# Reading a nanobody interface, one swap at a time

The target is a DUF4180 domain-containing protein from Pseudomonadota, possibly just one domain of it: MSDVITTLGNLRVWSCDPNGQHISTEADVNSLIGTAFGERADLVALPAVRLAQNFFDLQTGFAGLLVQKFVNYQLRLAVLGDISSACERSRALKDFVYESNLGSSCWFLGDLEDLGRKLV

The starting binder is a 119-residue nanobody: QVQLVESGGGLVQAGGSLRLSCAASGSTSGFVIMGWYRQAPGKQRELVATIDTSDLKLYADSVKGRFTISRDNAKNTVYLQMNSLKPEDTAVYYCRHLQRRGLVLSSYWGQGTQVTVSS

Predicted complex (target, then binder):
């Protein structure tokens, strides 16, 4: 599956290829933002398998960096896929996911259908 | 609390070059995006280019390959090098400084500098 630009609700969504590069550094985050900007995306739907372990280990600060940078560029993030095992191993991550899902900047969802329902 | 001083505008022939400068002074910390917007007569203000504290650079499609944004951190100054200028680049160019400290977002604008490109 390649990258797909689609409309869900009133938003232009960049649905990222699950087989793309792992995202582990600030340079990788900058690349996501640059591509999203060029595609005029309002939201990036990023498969969880694209995220390196340092995202899920909150003490590294990488998840905070990624989410804050998206907020600063007025870009929403949806992380798609099953992360239950990581949440079981980390109460901090479980709490982070819960709080993120209460807001509107970063959501952790199962798939694009879940995202579509969230955006109605 | 941030003041922006723009310079470098003027009149230039099509195909020519100009370099805009925007020096920021005052309390700047945290995550910062600086950049250039422009407004032509009768049009809405549009983004031209931005640069952030991590050196991420974004450009409008209309200027890609012709304009280059850069930063001198020691001088807290951002530059826009404009090459291969066209009459449609004629506009007032505004510097913007966007600063985020926690949940507080502050946006500052310069007074604008006129760029006129004649054929």
């Amino acid at each position: 599956m390649s990258d797909v630009i689609t409309t869900l609700g009133n938003l232009r969504v960049w649905s990222c290829d699950p087989n793309g590069q792992h995202i582990s550094t600030e340079a990788d985050v900058n690349s996501l933002i640059g591509t999203a900007f060029g595609e005029r995306a309002d939201l990036v739907a990023l498969p969880a398998v694209r995220l390196a372990q340092n995202f899920f280990d909150l003490q590294t600060g990488f998840a905070g960096l990624l989410v804050q940078k998206f907020v600063n560029y007025q870009l929403r993030l949806a992380v798609l896929g099953d992360i239950s095992s990581a949440c079981e191993r980390s109460r901090a991550l479980k709490d982070f996911v819960y709080e993120s899902n209460l807001g509107s900047s970063c959501w952790f969802l199962g798939d694009l259908e879940d995202l579509g329902r969230k955006l109605v | 609390q941030v003041q922006l001083v723009e310079s470098g505008g003027g009149l230039v022939q099509a195909g020519g070059s100009l370099r805009l400068s925007c020096a920021a002074s005052g309390s700047t910390s945290g995550f910062v995006i600086m950049g250039w917007y422009r407004q032509a007569p009768g049009k809405q203000r549009e983004l031209v280019a931005t640069i952030d504290t991590s050196d991420l650079k974004l450009y409008a499609d209309s200027v890609k390959g012709r304009f280059t944004i850069s930063r001198d951190n020691a001088k807290n100054t951002v530059y826009l090098q404009m090459n291969s200028l066209k009459p449609e680049d004629t506009a007032v160019y505004y510097c913007r400084h966007l600063q985020r400290r926690g949940l507080v977002l502050s946006s500052y604008w310069g007074q604008g500098t006129q760029v006129t490109v004649s054929s």

The site is largely helical. The target presents hydrophobic I33 and F37, aromatic Y73, polar N30 and N72, and positively charged K69 and R40. The nanobody meets them with all three CDR loops and a little framework. Numbering runs sequentially along each chain and follows no antibody scheme.

All structures here are computer models, and all binding effects are predicted from them, not measured. Each candidate makes one swap in the running best, initially the starting binder.

## S54Y

The binder's S54, in CDR2, hydrogen-bonds to the target's N30 and K69. How does S54Y look for binding?

Prediction: Poor; binding deteriorates sharply. The candidate has no reliable pose. Tyrosine keeps a hydroxyl, but probably holds it too far out to replace serine's.

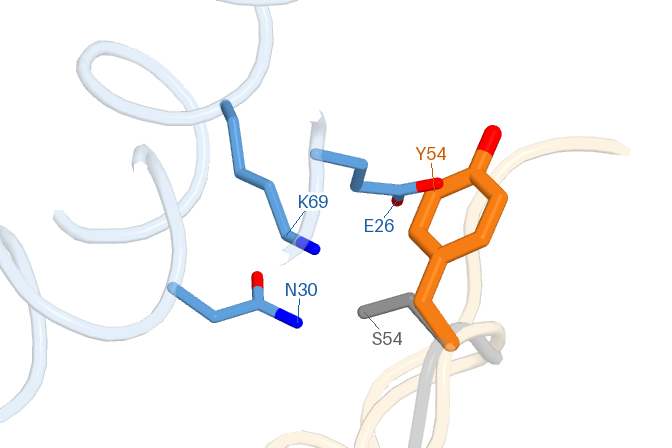
S54Y overlaid on the earlier pose, with the old side chain gray, the new one orange and target residues E26, N30 and K69 blue. Each close-up shows one of several predicted models, with close polar atoms joined by dashes; some don't hold up in repeat predictions, and the text doesn't count them.

## I33L

The binder's I33, in CDR1, rests against the target's Y73. Does I33L gain or lose affinity compared with the running best?

Prediction: It loses a great deal. No convincing complex emerges. Leucine is equally large but branches farther from the backbone, so shape may matter as much as hydrophobicity here.

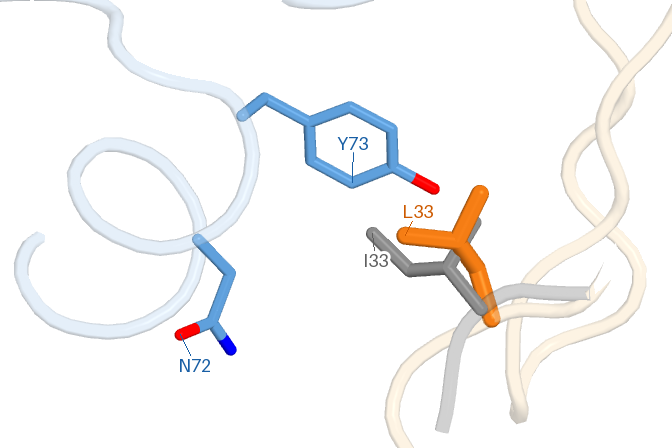
I33L overlaid on the earlier pose, near target N72 and Y73.

## D52V

In CDR2, D52 forms a salt bridge with the target's K69, and both hydrogen-bonds to and presses against its Y73. How's binding affected by D52V?

Prediction: Very negatively. The binder's placement becomes uncertain. Valine can form neither polar interaction, which likely leaves the lysine and the tyrosine hydroxyl short of a partner.

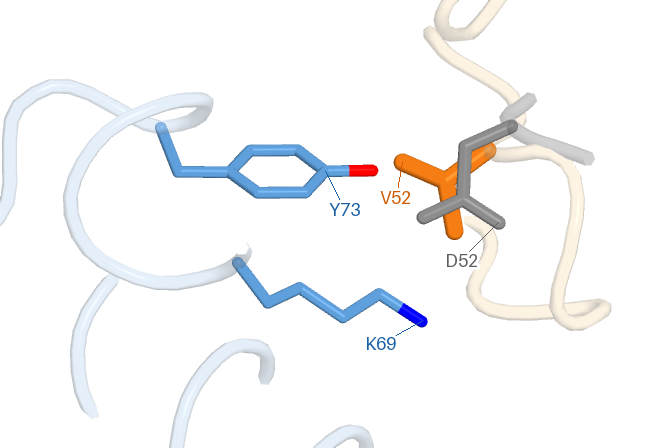
D52V overlaid on the earlier pose, with target K69 and Y73.

## S54R

The binder's serine 54 links the target's N30 and K69 through hydrogen bonds. Does S54R help, hurt or make no difference?

Prediction: It hurts badly. No dependable pose results. Like tyrosine, arginine may be too large, and it would also bring positive charge near the target's K69.

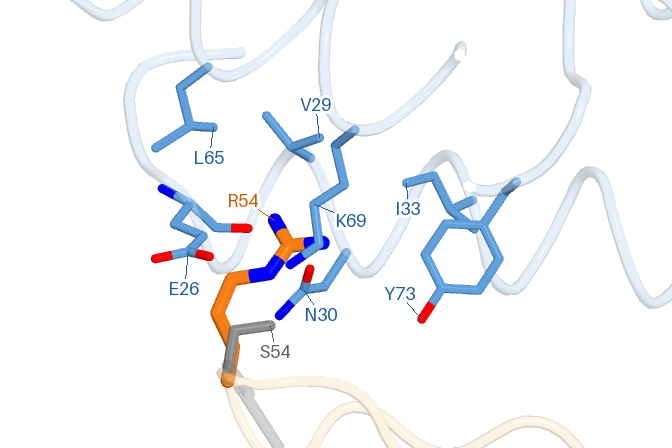
S54R overlaid on the earlier pose, among target residues including E26, N30, K69 and Y73.

## R100Q

R100, in CDR3, hydrogen-bonds to the target's N72. Would R100Q be a step backward for this binder?

Prediction: No, more like standing still. Glutamine hydrogen-bonds to the target's Q68 instead, apparently an even trade. The running best keeps its arginine.

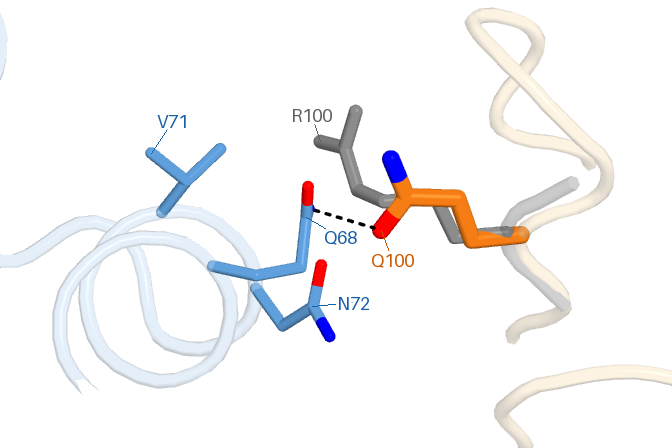
R100Q beside target Q68, V71 and N72.

## R100T

Threonine is a much shorter replacement for that same arginine and its bond to the target's N72. How does R100T look for binding?

Prediction: Promising; binding improves greatly. T100 keeps a hydrogen bond to N72 and also nestles against it. Elsewhere, the binder's I33 reaches the target's N72, its G102 backbone hydrogen-bonds to Q68, and its L103 meets V71.

A compact, branched residue may let CDR3 settle closer than the longer arginine or glutamine does. R100T joins the running best.

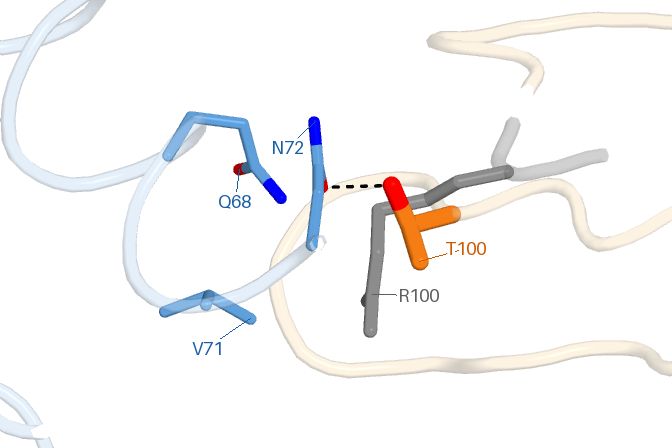
R100T beside target Q68, V71 and N72.

## L103Y

L103, in CDR3, now leans on the target's V71. Does L103Y gain or lose affinity against the running best?

Prediction: It loses affinity. Tyrosine still touches V71, so the contacts don't explain the drop. Leucine may simply fit that small nonpolar side chain better, and it stays.

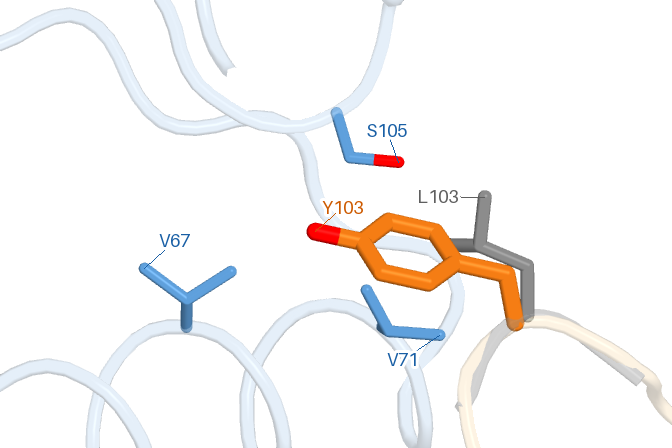
L103Y with target V67, V71 and S105.

## L58F

In CDR2, L58 sits against the target's F37 and Y73. How's binding affected by L58F?

Prediction: Negatively, by a wide margin. The model finds no trustworthy arrangement. An aromatic ring might seem natural beside two others, but the space probably suits leucine's smaller shape.

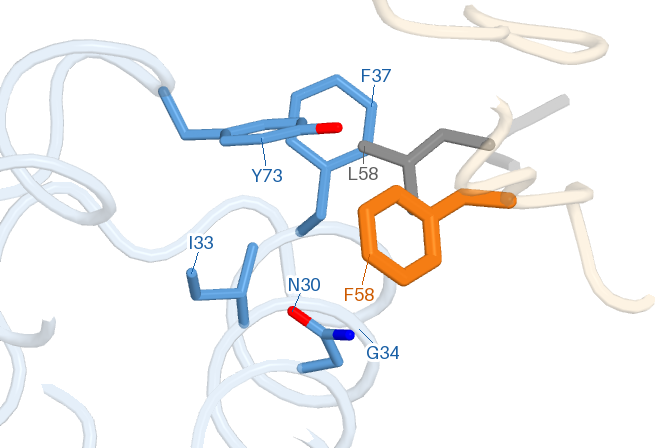
L58F near target residues including I33, F37 and Y73.

## L56Y

Also in CDR2, L56 contacts the target's N30, I33 and Y73. Rate L56Y: helps, hurts or neutral?

Prediction: Hurts. Tyrosine touches N30 and Y73 and hydrogen-bonds to the N30 backbone, but lets go of the target's I33. The binder's L105 picks up the target's Q74, while the hydrogen bonds from binder S54 to N30 and binder T100 to N72 disappear. Accommodating the hydroxyl may cost useful hydrophobic packing.

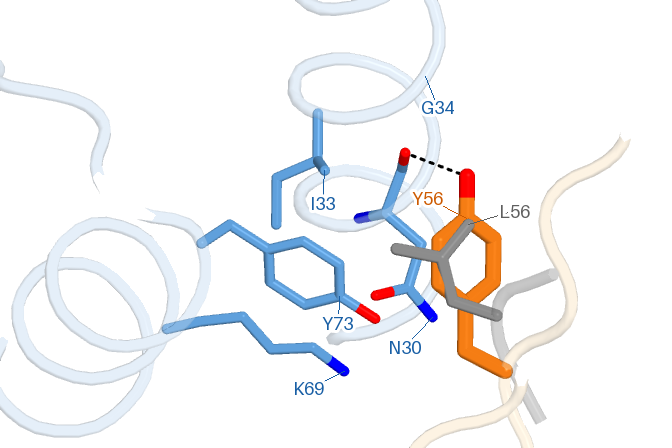
L56Y with target residues including N30, I33 and Y73.

## L56Q

The running best still has leucine 56 against the target's N30, I33 and Y73. Would L56Q be a step backward?

Prediction: Yes, binding worsens drastically. The pose is left unresolved. Glutamine is similar in size, which suggests its polar amide is the problem on this mostly nonpolar patch.

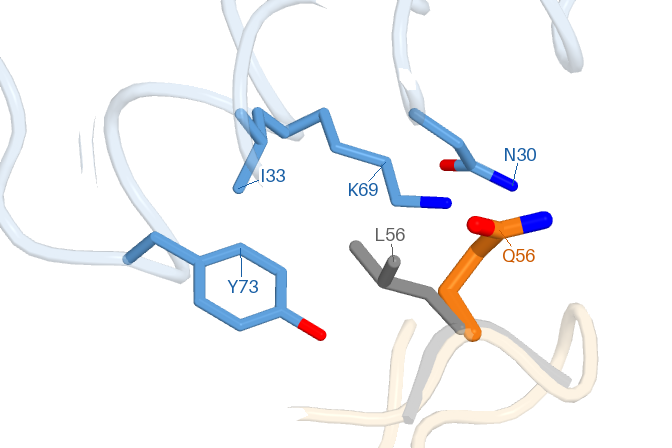
L56Q overlaid on the earlier pose, with target N30, I33, K69 and Y73.

## L56F

Phenylalanine offers a plain ring where leucine 56 meets the target's N30, I33 and Y73. How does L56F look for binding?

Prediction: Unremarkable, with binding about unchanged. F56 keeps all three contacts. As with tyrosine, the binder's L105 gains the target's Q74, and the same two hydrogen bonds vanish, so those losses alone can't explain tyrosine's result. Staying nonpolar and covering the target's I33 seem more important. The running best retains leucine.

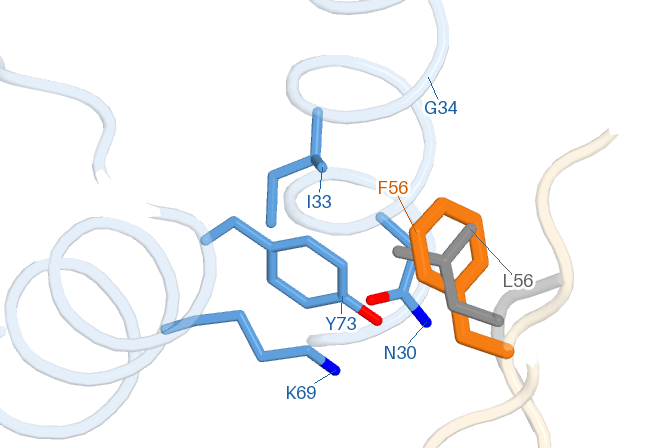
L56F with target residues including N30, I33 and Y73.

## L98T

L98, in CDR3, only grazes the target's N72. Does L98T gain or lose affinity relative to the running best?

Prediction: It gains affinity. Threonine is just as peripheral, but the binder's F31 adds contact with the target's Q68 and a backbone hydrogen bond to its N72. The benefit is probably indirect, perhaps a smaller side chain giving CDR1 room to settle. L98T is carried forward.

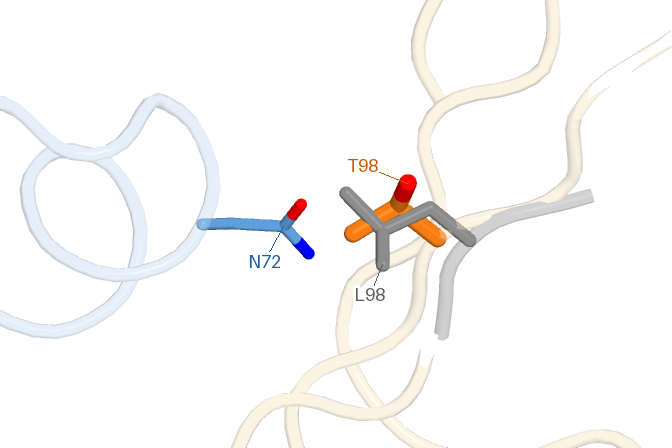
L98T near target N72.

## F31W

F31, in CDR1, now lies against the target's Q68, K69 and N72, with that backbone bond to N72. How's binding affected by F31W?

Prediction: Positively. Yet tryptophan makes no consistent contact with the target. The binder's V32 moves against the target's N72, while its T100 loses both packing and hydrogen bonding there. The loops may have rearranged, but these contacts don't account for the gain. F31W enters the running best.

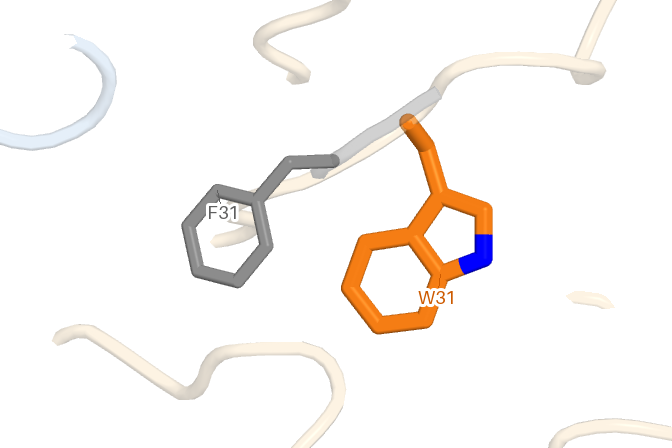
F31W with the old binder overlaid on the new pose, and no target residue close enough to draw.

## S54H

The binder's S54 now touches the target's E26 as well as hydrogen-bonding to its N30 and K69. Does S54H help, hurt or do neither?

Prediction: It hurts severely. Histidine merely brushes E26, and both hydrogen bonds are gone. Three chemically different, larger replacements fare alike, suggesting that this spot needs serine's short reach.

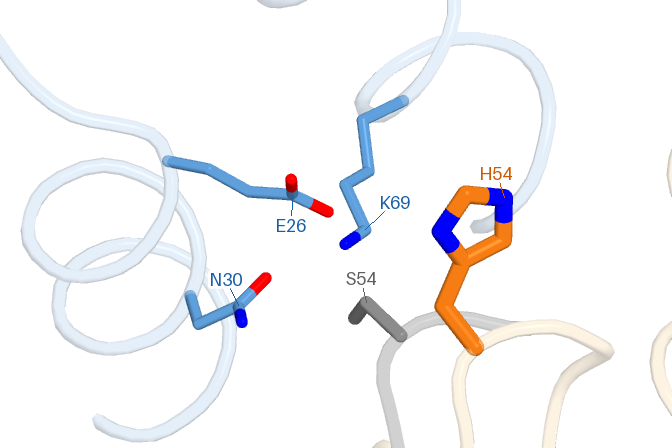
S54H with target E26, N30 and K69.

## L58Q

The binder's L58 remains against the target's F37 and Y73. Would L58Q set this binder back?

Prediction: Yes, binding gets much worse. No credible docking emerges. An amide is probably a poor partner for these rings. Together with L58F, this points to a need for both nonpolar character and the right shape.

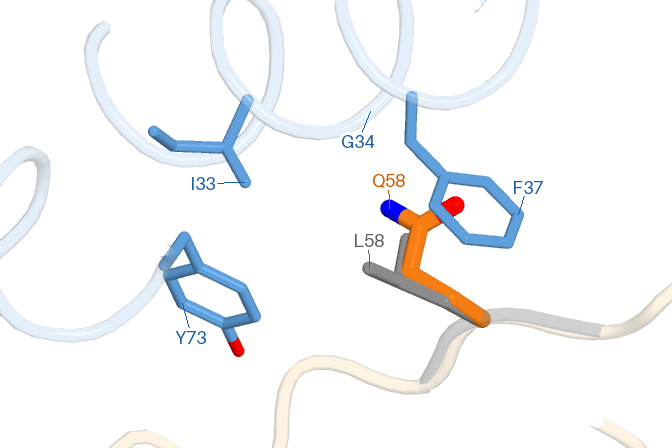
L58Q overlaid on the earlier pose, with target I33, G34, F37 and Y73.

## L56K

The binder's L56 still covers the target's N30, I33 and Y73. How does L56K look for binding?

Prediction: Poor; binding falls steeply. The candidate has no well-defined pose. Burying a charge here is likely costly, consistent with only nonpolar phenylalanine matching leucine.

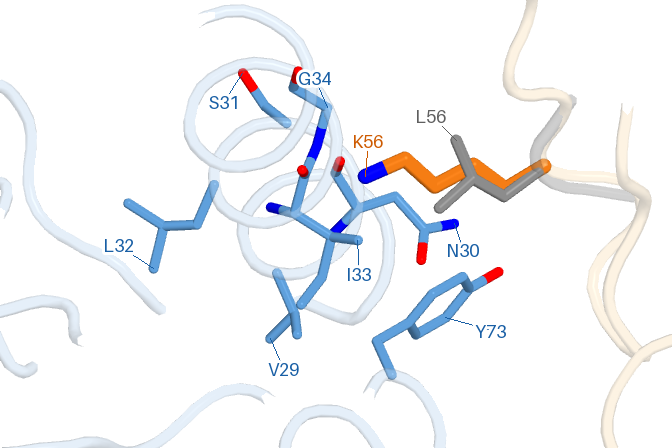
L56K overlaid on the earlier pose, among target residues including N30, I33 and Y73.

## The resulting design

The overall best combines R100T, L98T and F31W: QVQLVESGGGLVQAGGSLRLSCAASGSTSGWVIMGWYRQAPGKQRELVATIDTSDLKLYADSVKGRFTISRDNAKNTVYLQMNSLKPEDTAVYYCRHTQTRGLVLSSYWGQGTQVTVSS

Its modelled interface is confident, and its predicted binding is far better than the starting binder's.

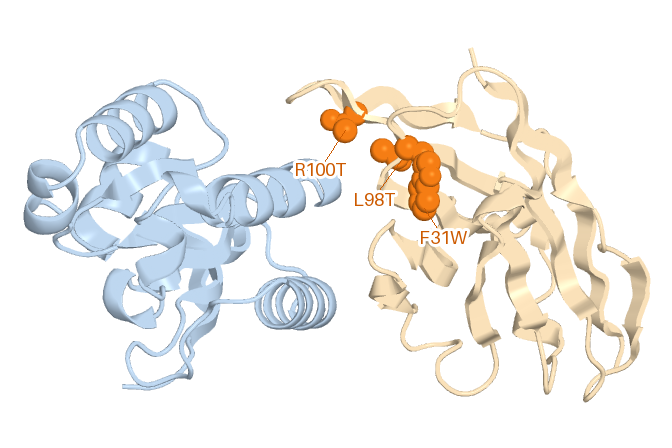
The final complex, with the target pale blue, the binder pale orange and the changed side chains as orange spheres.

## What this target wants

The predictions favor preserving the binder's CDR2. Its D52 supplies a negative charge for the target's K69 and a hydrogen bond to Y73, while its small, polar S54 bonds to N30 and K69. Beside them, binder L56 and L58 cover the target's I33, F37 and Y73, with framework L47 also meeting F37. Position 56 tolerates phenylalanine, whereas 58 prefers leucine to either alternative tried.

Around that core, the models favor isoleucine at binder position 33, against the target's N72 and Y73, and leucine at 103, against V71. The binder's V32 and L105 add packing on the target's N72, and its G102 backbone bonds to Q68. Threonines at binder positions 98 and 100 and tryptophan at 31 are favored too, although none ends up with a firm target contact, so they may act by shaping the loops.

The predictions argue against bulk at binder position 54, removing the carboxylate at 52, polar or charged groups at 56 and 58, aromatic rings at 58 and 103, and even the modest change to leucine at 33.